Side-chain changes in a minibinder against a bacterial polyketide cyclase

The target is a bacterial polyketide cyclase, or possibly one domain of it.

Target sequence: MNTFTSTRTLPAEPSAIFATIKDPSRLAKWWGPNDFSNRFEVFEFKLGGKWIFDMVGSDGTVYPNESVFEKIEADSLVVIRHVCQAYFTLTITLEPSAEGTLIHWEQVFADTSVANAVRHIVEPANEQNLDRLTAEVSQSA

The site spans strands, loops and a helical stretch. The target's Phe36, Met55 and Tyr63 form one largely nonpolar patch, and His82, Ala86, Phe88 and Phe109 form another. The helical stretch presents Val114, Ala117, Val118, His120, Ile121 and Val122.

Starting sequence of the 94-residue minibinder: GGWNNMVLHQFAKRSGEAKAAIDSVKAEPEFQALLNDPEKWKDDALVQRVARMVYEKVKGISSKENRQGLLFIFMAQLGKPNHPLVQELVKKLA

Co-folded model of the target and the binder:
């Protein structure tokens, strides 16, 4: 299985959640697992736009990342293709619900054996990332 | 790339055995030679020596997920996660 899926329901409108993705100063605050910070070099939030940034660990170690925005639908969908190793595509879907918004977080790896090797590391990291998103959305309420 | 190194960081953060193995693999000159020069990935004898070296350094890790995962991730950094020897060595780590 080459796909990691997480879901989260937040008591916020899709537009409020989408705003935390669209705004680079907000995205930089919540992106990644716990104890990571981010420095963006390029953030072109549009179809085919580049996202080039460093993730920075708590010990100061720098982890360069590069992605492309494959698809953006306002308030509902962002598709991010990771263009350096390991190759994966992340789809964030914001579905309106009676309780606010159901967030779908779907990460699809190009290589199943790589996905299997890191599942026990990355699936918990995705949950931490969603916890940080939740906190960012809640502070702006 | 950077993402793979971030994943290795998380392995090390969760396990002292994994940290020790990671540090040991990174200290090996032949691993660094492959990491720093993708043209050397054509040298199958070198790739096999490095795969066996990584296997030897991770096989003592008590967690099956960690020892298997580290072998795959190191070899993925070298463009060879699906090499037949890597697949064989992963089965030995079960």
């Amino acid at each position: 299985m080459n796909t990691f899926t997480s879901t989260r329901t937040l008591p916020a409108e899709p537009s409020a959640i989408f705003a935390t993705i669209k705004d680079p100063s907000r995205l930089a605050k919540w992106w990644g697992p716990n104890d990571f910070s981010n420095r963006f070099e390029v953030f072109e939030f549009k179809l085919g736009g580049k996202w080039i940034f460093d993730m920075v660990g708590s010990d100061g170690t720098v982890y360069p990342n590069e992605s492309v925005f494959e698809k953006i639908e306002a308030d509902s969908l962002v598709v991010i293709r990771h263009v350096c190793q390991a190759y994966f595509t992340l789809t964030i879907t914001l579905e309106p619900s009676a309780e606010g918004t159901l967030i779908h977080w779907e990460q699809v790896f190009a290589d199943t054996s790589v996905a299997n090797a890191v599942r026990h590391i990355v699936e918990p990291a995705n949950e931490q990332n969603l916890d940080r998103l939740t906190a960012e959305v809640s502070q702006s309420a | 790339g950077g993402w793979n190194n971030m994943v290795l960081h998380q392995f090390a953060k969760r396990s002292g055995e994994a940290k020790a193995a990671i540090d040991s693999v990174k200290a090996e000159p032949e691993f660094q030679a492959l990491l720093n020069d993708p043209e050397k990935w054509k040298d199958d004898a070198l790739v096999q020596r490095v795969a066996r070296m990584v296997y030897e350094k991770v096989k003592g890790i008590s967690s099956k997920e960690n020892r298997q995962g580290l072998l795959f991730i190191f070899m993925a950094q070298l463009g060879k996660p699906n090499h037949p020897l890597v697949q064989e060595l992963v089965k030995k780590l079960a």

The binder's helix 1 lays Met6 on the first patch and Trp3 on the second, while its helix 6 rests against the helical stretch. All structures and outcomes here are computed predictions that would have to be confirmed by experiment. Each trial alters the parent, meaning the best design so far.

Trial 1. Changing Met6 to Ile in helix 1 gives a design that scores level with the parent. Isoleucine lies against the target's Phe36, Met55 and Tyr63, just as methionine does. The patch seems to accept either a branched or a flexible nonpolar side chain of this size. With nothing gained, Met6 stays.

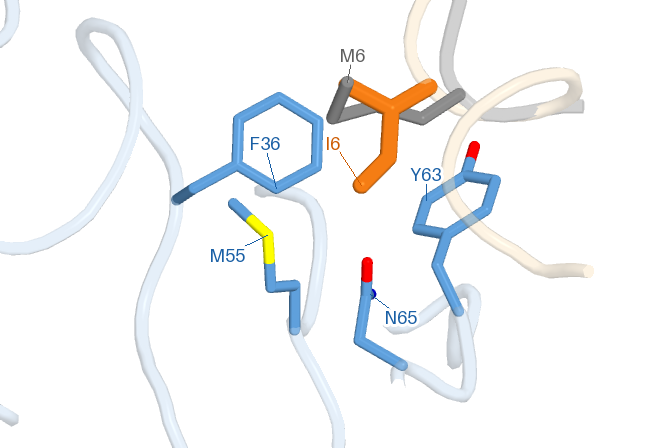
Met6 to Ile, with the old side chain in gray, the new one in orange, and target residues Phe36, Met55, Tyr63 and Asn65 in blue. These views use one predicted model apiece and draw its polar contacts as dashes; a bond that most other predictions lack is treated as absent in the text.

Trial 2. Met6 to Tyr scores below the parent. The ring reaches the target's Pro33 and Ile121 but leaves Met55. Although contacts form elsewhere, binder His9 loses its hold on target Tyr63, and binder Lys13 loses its salt bridge to target Asp35. The bulkier residue probably disturbs how helix 1 sits.

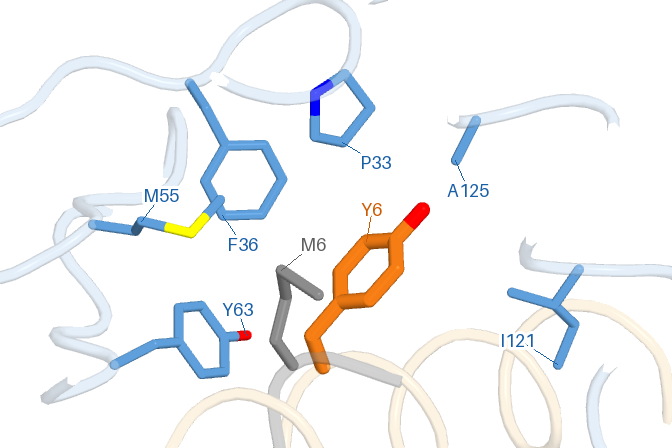
Met6 to Tyr, with target residues Pro33, Phe36, Met55, Tyr63 and Ile121.

Trial 3. With Gly2 changed to Met at the start of helix 1, the design scores below the parent. Glycine only grazes the target's Tyr63 and Pro64, whereas methionine rests against both. The contacts do not explain the drop, but they show that covering more surface need not help.

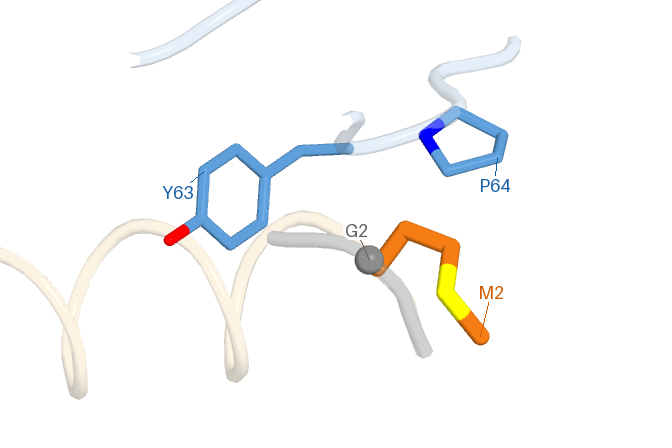
Gly2 to Met, beside target residues Tyr63 and Pro64.

Trial 4. Ile73 to Tyr, in helix 6, scores far below the parent. Both side chains contact the target's Val118, but with tyrosine present, binder Trp3 no longer meets target Phe109. A plausible reading is that the large ring crowds this part of the interface and shifts the tryptophan.

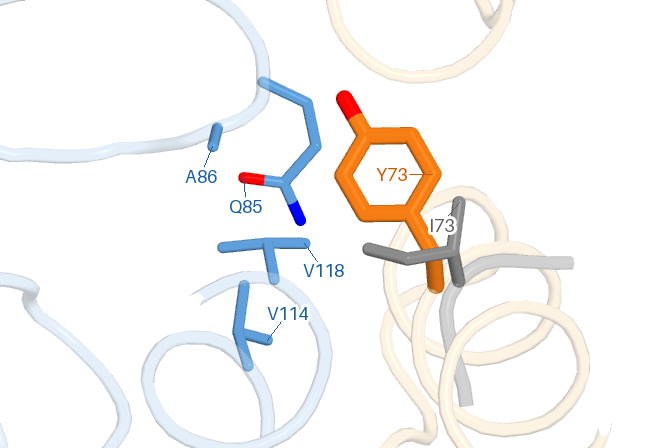
Ile73 to Tyr, with target residues Gln85, Ala86, Val114 and Val118.

Trial 5. The variant with binder Glu65 changed to Arg scores below the parent. This helix 6 position leans on the target's His120 before and after. The reversed charge or the longer side chain may suit the histidine's surroundings less well, though the contacts themselves reveal no cause.

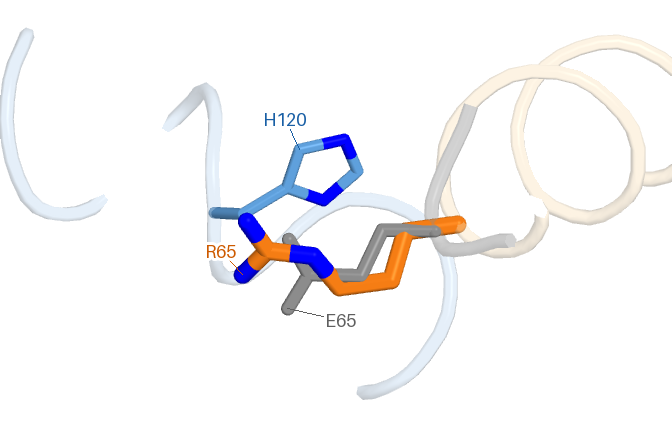
Glu65 to Arg, next to target residue His120.

Trial 6. Three binder changes, Val7 to Leu, Glu65 to Arg and Asn82 to Ser, together score below the parent. Each keeps its target partner: Leu7 meets Val118, Arg65 meets His120, and Ser82, in a loop, hydrogen bonds to Asp111. New contacts with target Gln85 elsewhere do not rescue the design. Arg65 is unfavorable alone and may account for the drop, so the other two cannot be judged.

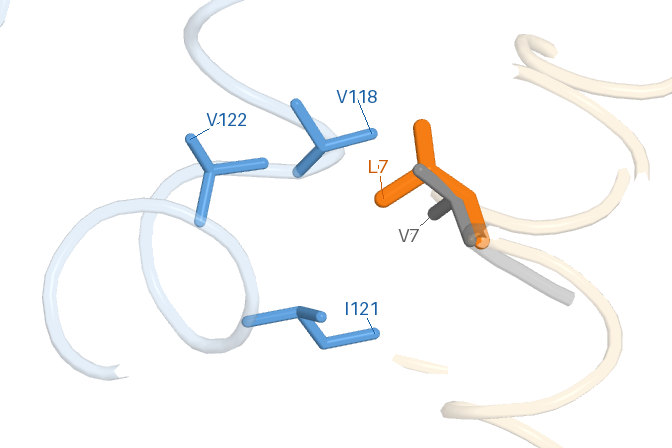
Val7 to Leu, with target residues Val118, Ile121 and Val122.

Trial 7. Combining Gly2 to Asn, Met6 to Gln and Asn66 to Tyr yields a design that scores far below the parent. The binder cannot be placed reliably on the target, so there are no new contacts to interpret. In the parent, Met6 covers the target's Phe36 patch and Asn66 hydrogen bonds to target His120. Either interaction could be disturbed, but no single change can be blamed.

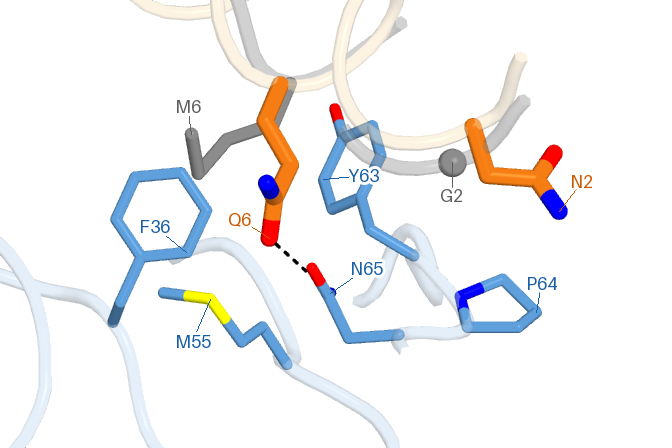
Met6 to Gln and Gly2 to Asn, with target residues Phe36, Met55, Tyr63, Pro64 and Asn65.

Trial 8. Asn4 to Phe, in helix 1, scores above the parent. Asparagine hydrogen bonds to the backbone of target Ala86, while phenylalanine instead spreads across target Gln85, Ala86 and Val114. Binder Ile73 also picks up target Ala117. Burying a ring between the loop and the helix is probably worth more than a hydrogen bond that water could also supply. Phe4 is carried forward.

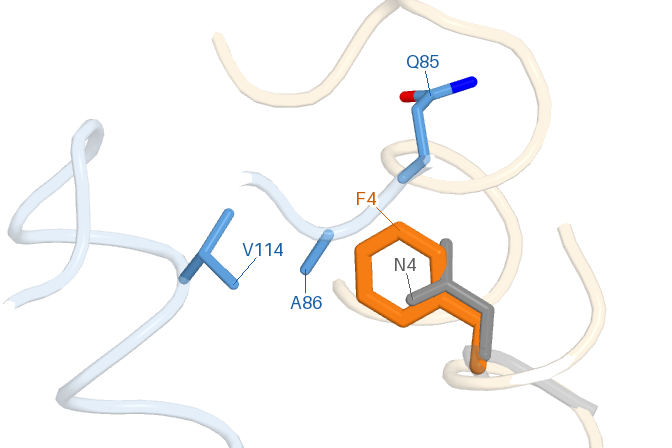
Asn4 to Phe, with target residues Gln85, Ala86 and Val114.

Trial 9. Made together, Gln10 to Met, Phe11 to Met and Glu65 to Asp score above the parent. Where Gln10 meets only the target's Ile121, Met10 also reaches Pro33 and Phe36. Met11 keeps target Ile121 but releases His120, which Asp65 still touches. Binder Val7 gains Ile121, and Ile73 loses target Ala117. Methionine's fit to the nonpolar surface around position 10 is an attractive explanation, but the credit belongs to the set. All three changes enter the parent.

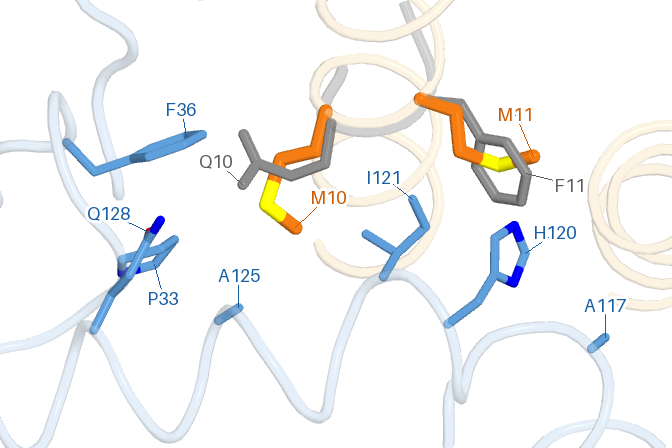
Gln10 to Met and Phe11 to Met, with target residues including Pro33, Phe36, His120 and Ile121.

Trial 10. On its own, Met6 to Gln scores about the same as the parent. Glutamine, similar in length to methionine, preserves the contacts with target Phe36, Met55 and Tyr63 and adds a hydrogen bond to target Asn65. That bond may just repay the cost of burying an amide. Gln6 alone thus seems unlikely to explain trial 7, although the parent now differs. Met6 is retained.

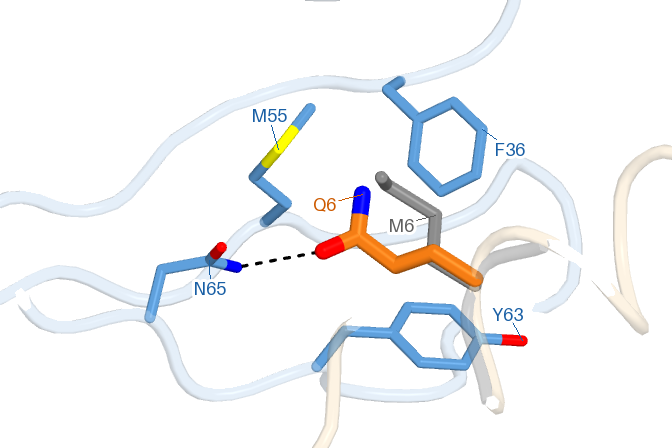
Met6 to Gln, with target residues Phe36, Met55, Tyr63 and Asn65.

Trial 11. Changing Gln77 to Ser in helix 6 leaves the design level with the parent. Neither residue has a lasting contact with the target, which probably explains why shortening the side chain matters little. Binder Phe72 gains target Val114 without evident benefit, and the parent keeps Gln77.

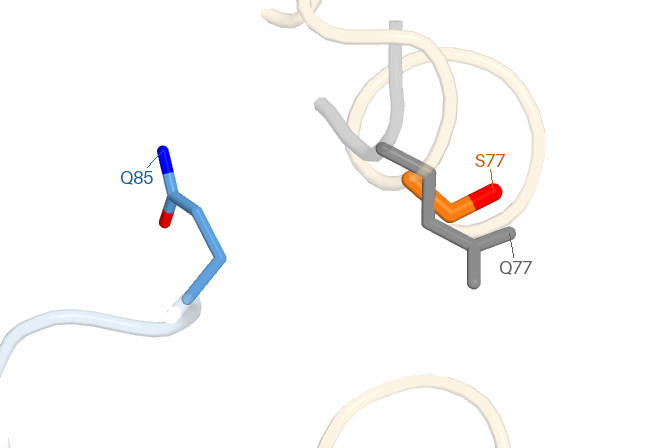
Gln77 to Ser, with target residue Gln85.

Trial 12. Gly69 to Phe, also in helix 6, scores below the parent. Glycine just brushes the target's Ala117, while the ring presses against Val118, His120 and Ile121. Binder Met11 and Phe72 gain contacts too, but Val7 loses target Val118. The ring may be competing for surface that helix 1 already covers.

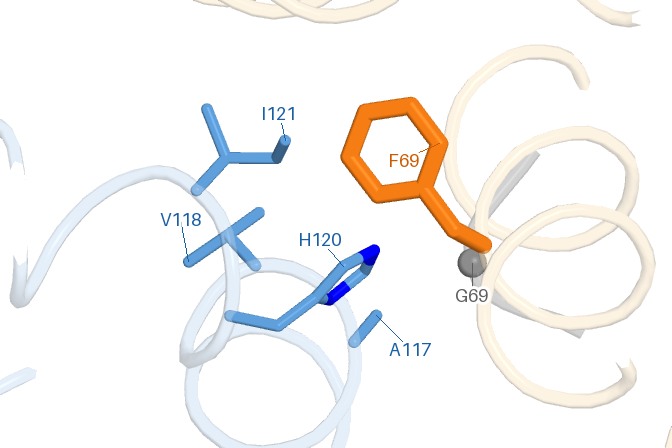
Gly69 to Phe, with target residues Ala117, Val118, His120 and Ile121.

Trial 13. The design with Ile73 changed to Val scores on a par with the parent. One carbon smaller, valine keeps only a faint contact with the target's Val118. Set beside trial 4, this suggests that the position tolerates a little empty space much better than extra bulk. Ile73 remains.

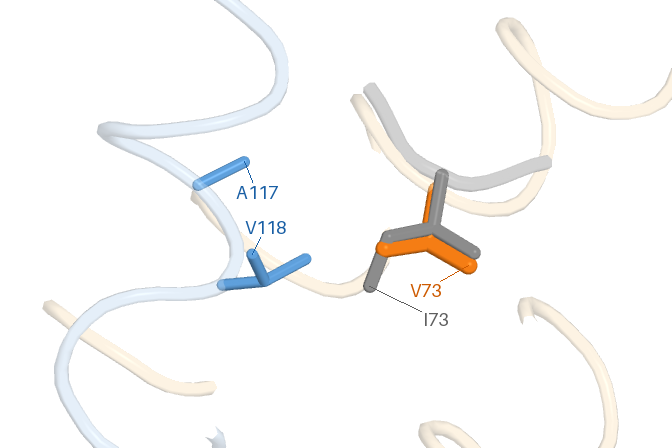
Ile73 to Val, with target residues Ala117 and Val118.

Trial 14. His9 to Phe, in helix 1, scores about even with the parent. Both rings lie against the target's Phe36 and Tyr63. Phenylalanine gives up the hydrogen bond to Tyr63 and adds a contact with target Asp59, so either the bond contributes little or the extra packing offsets its loss. His9 is kept.

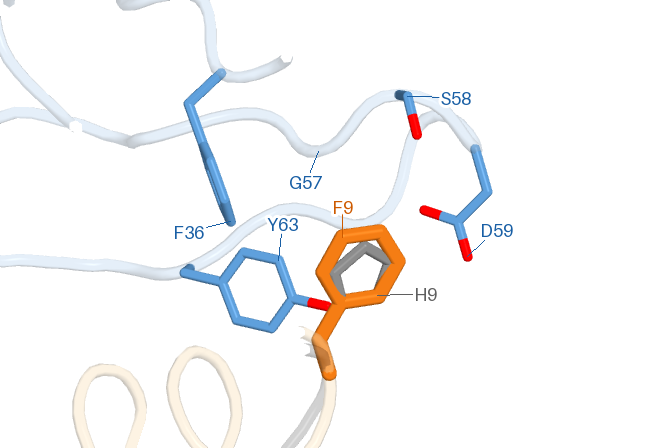
His9 to Phe, with target residues including Phe36, Asp59 and Tyr63.

Trial 15. With Ala76 changed to Gln in helix 6, the design scores above the parent. Both residues only skim the target's Gln85 and Val114. Elsewhere, binder Phe72 gains Val114, and binder Asn82 loses its hydrogen bond to target Asp111. A small shift of helix 6 is possible, but the contacts do not clearly explain the gain. Gln76 joins the parent.

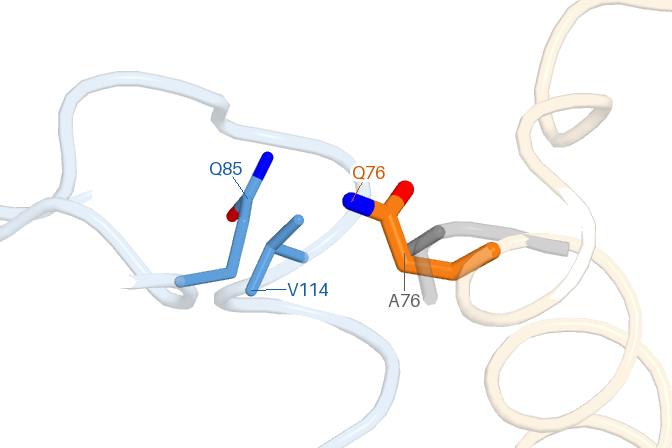
Ala76 to Gln, with target residues Gln85 and Val114.

Trial 16. The combination of Phe4 to Trp, Met11 to Arg and Arg14 to Ala scores far below the parent. Trp4 extends to target Val118, which binder Ile73 loses. Arg11 hydrogen bonds to the backbone of target Ala117 but puts a charge near nonpolar Ile121. Ala14 gives up arginine's contact with Ile121 and its hydrogen bond to the target's His120 backbone. Binder Val7 also leaves Ile121, and Asn66 loses its bond to His120. The disruption looks widespread and cannot be assigned to one change.

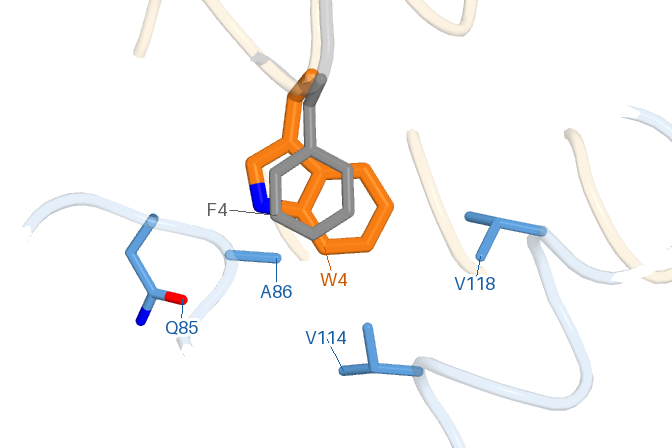
Phe4 to Trp, with target residues Gln85, Ala86, Val114 and Val118.

Trial 17. Gly1 to Tyr, Gly2 to Leu and Met10 to Phe jointly score far below the parent. At the previously free chain end, Tyr1 grazes target Gln85, which binder Phe4 no longer contacts. Leu2 settles on target Pro64, and Phe10 adds target Ala125 to methionine's partners. Crowding at the start of helix 1 would agree with trial 3, although the rigid ring at position 10 could also contribute.

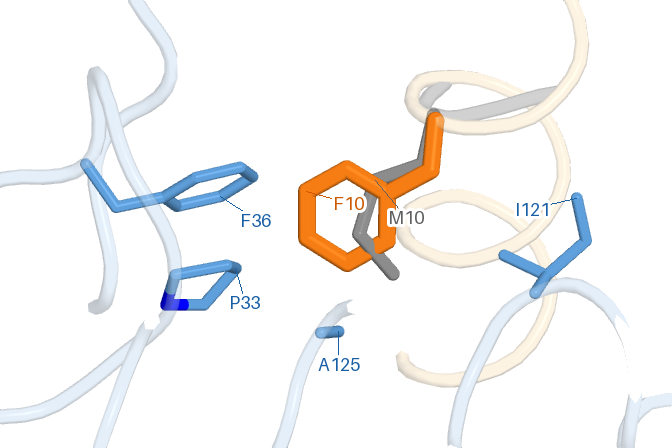
Met10 to Phe, with target residues Pro33, Phe36, Ile121 and Ala125.

Trial 18. Arg14 to Val, in helix 1, scores level with the parent. Valine makes neither the hydrogen bond to the target's His120 backbone nor the contact with Ile121. Those interactions appear dispensable, which suggests that losing them is not the main problem in trial 16. The parent keeps Arg14.

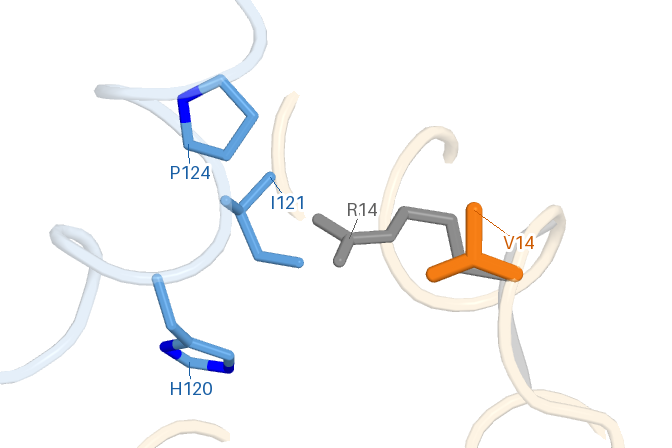
Arg14 to Val, with target residues His120, Ile121 and Pro124.

The best design overall comes from trial 15 and carries Asn4 to Phe, Gln10 to Met, Phe11 to Met, Glu65 to Asp and Ala76 to Gln. It scores far above the starting design, and its interface is predicted with confidence.

Final sequence: GGWFNMVLHMMAKRSGEAKAAIDSVKAEPEFQALLNDPEKWKDDALVQRVARMVYEKVKGISSKDNRQGLLFIFMQQLGKPNHPLVQELVKKLA

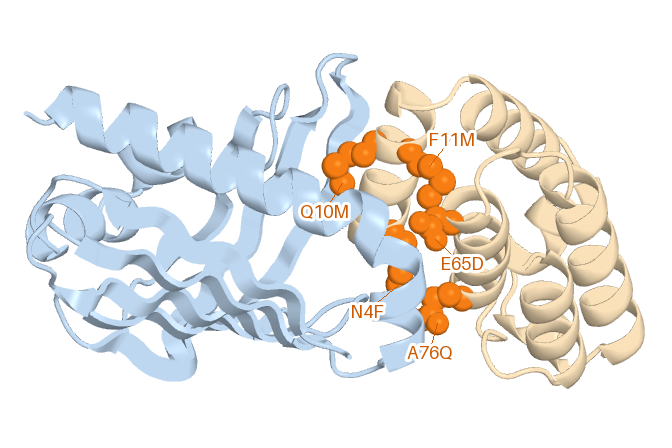
The whole final complex, with the target in pale blue, the binder in pale orange, and the side chains that differ from the start as orange spheres.

Against this target, the predictions favor a mostly nonpolar face on helix 1. Binder Trp3, never varied here, nestles among target His82, Ala86, Phe88, Phe109, Val118 and Val122. Phenylalanine is preferred to asparagine at position 4, where it spans target Gln85, Ala86 and Val114. Position 6 suits a medium-sized side chain that reaches target Met55, whether Met, Ile or Gln, and position 9 accepts either His or Phe. Methionines at 10 and 11, beside target Ile121, are favored as a set with Asp65.

On helix 6, the predictions favor an acidic residue over arginine at 65, near target His120, along with glycine over phenylalanine at 69, Ile or Val at 73, and glutamine over alanine at 76. Binder positions 14 and 77 tolerate smaller residues. The changes to avoid are tyrosine at 6 or 73 and added bulk at 2 or 69, and any new contact deserves caution if it displaces a neighbor from the target's nonpolar surface.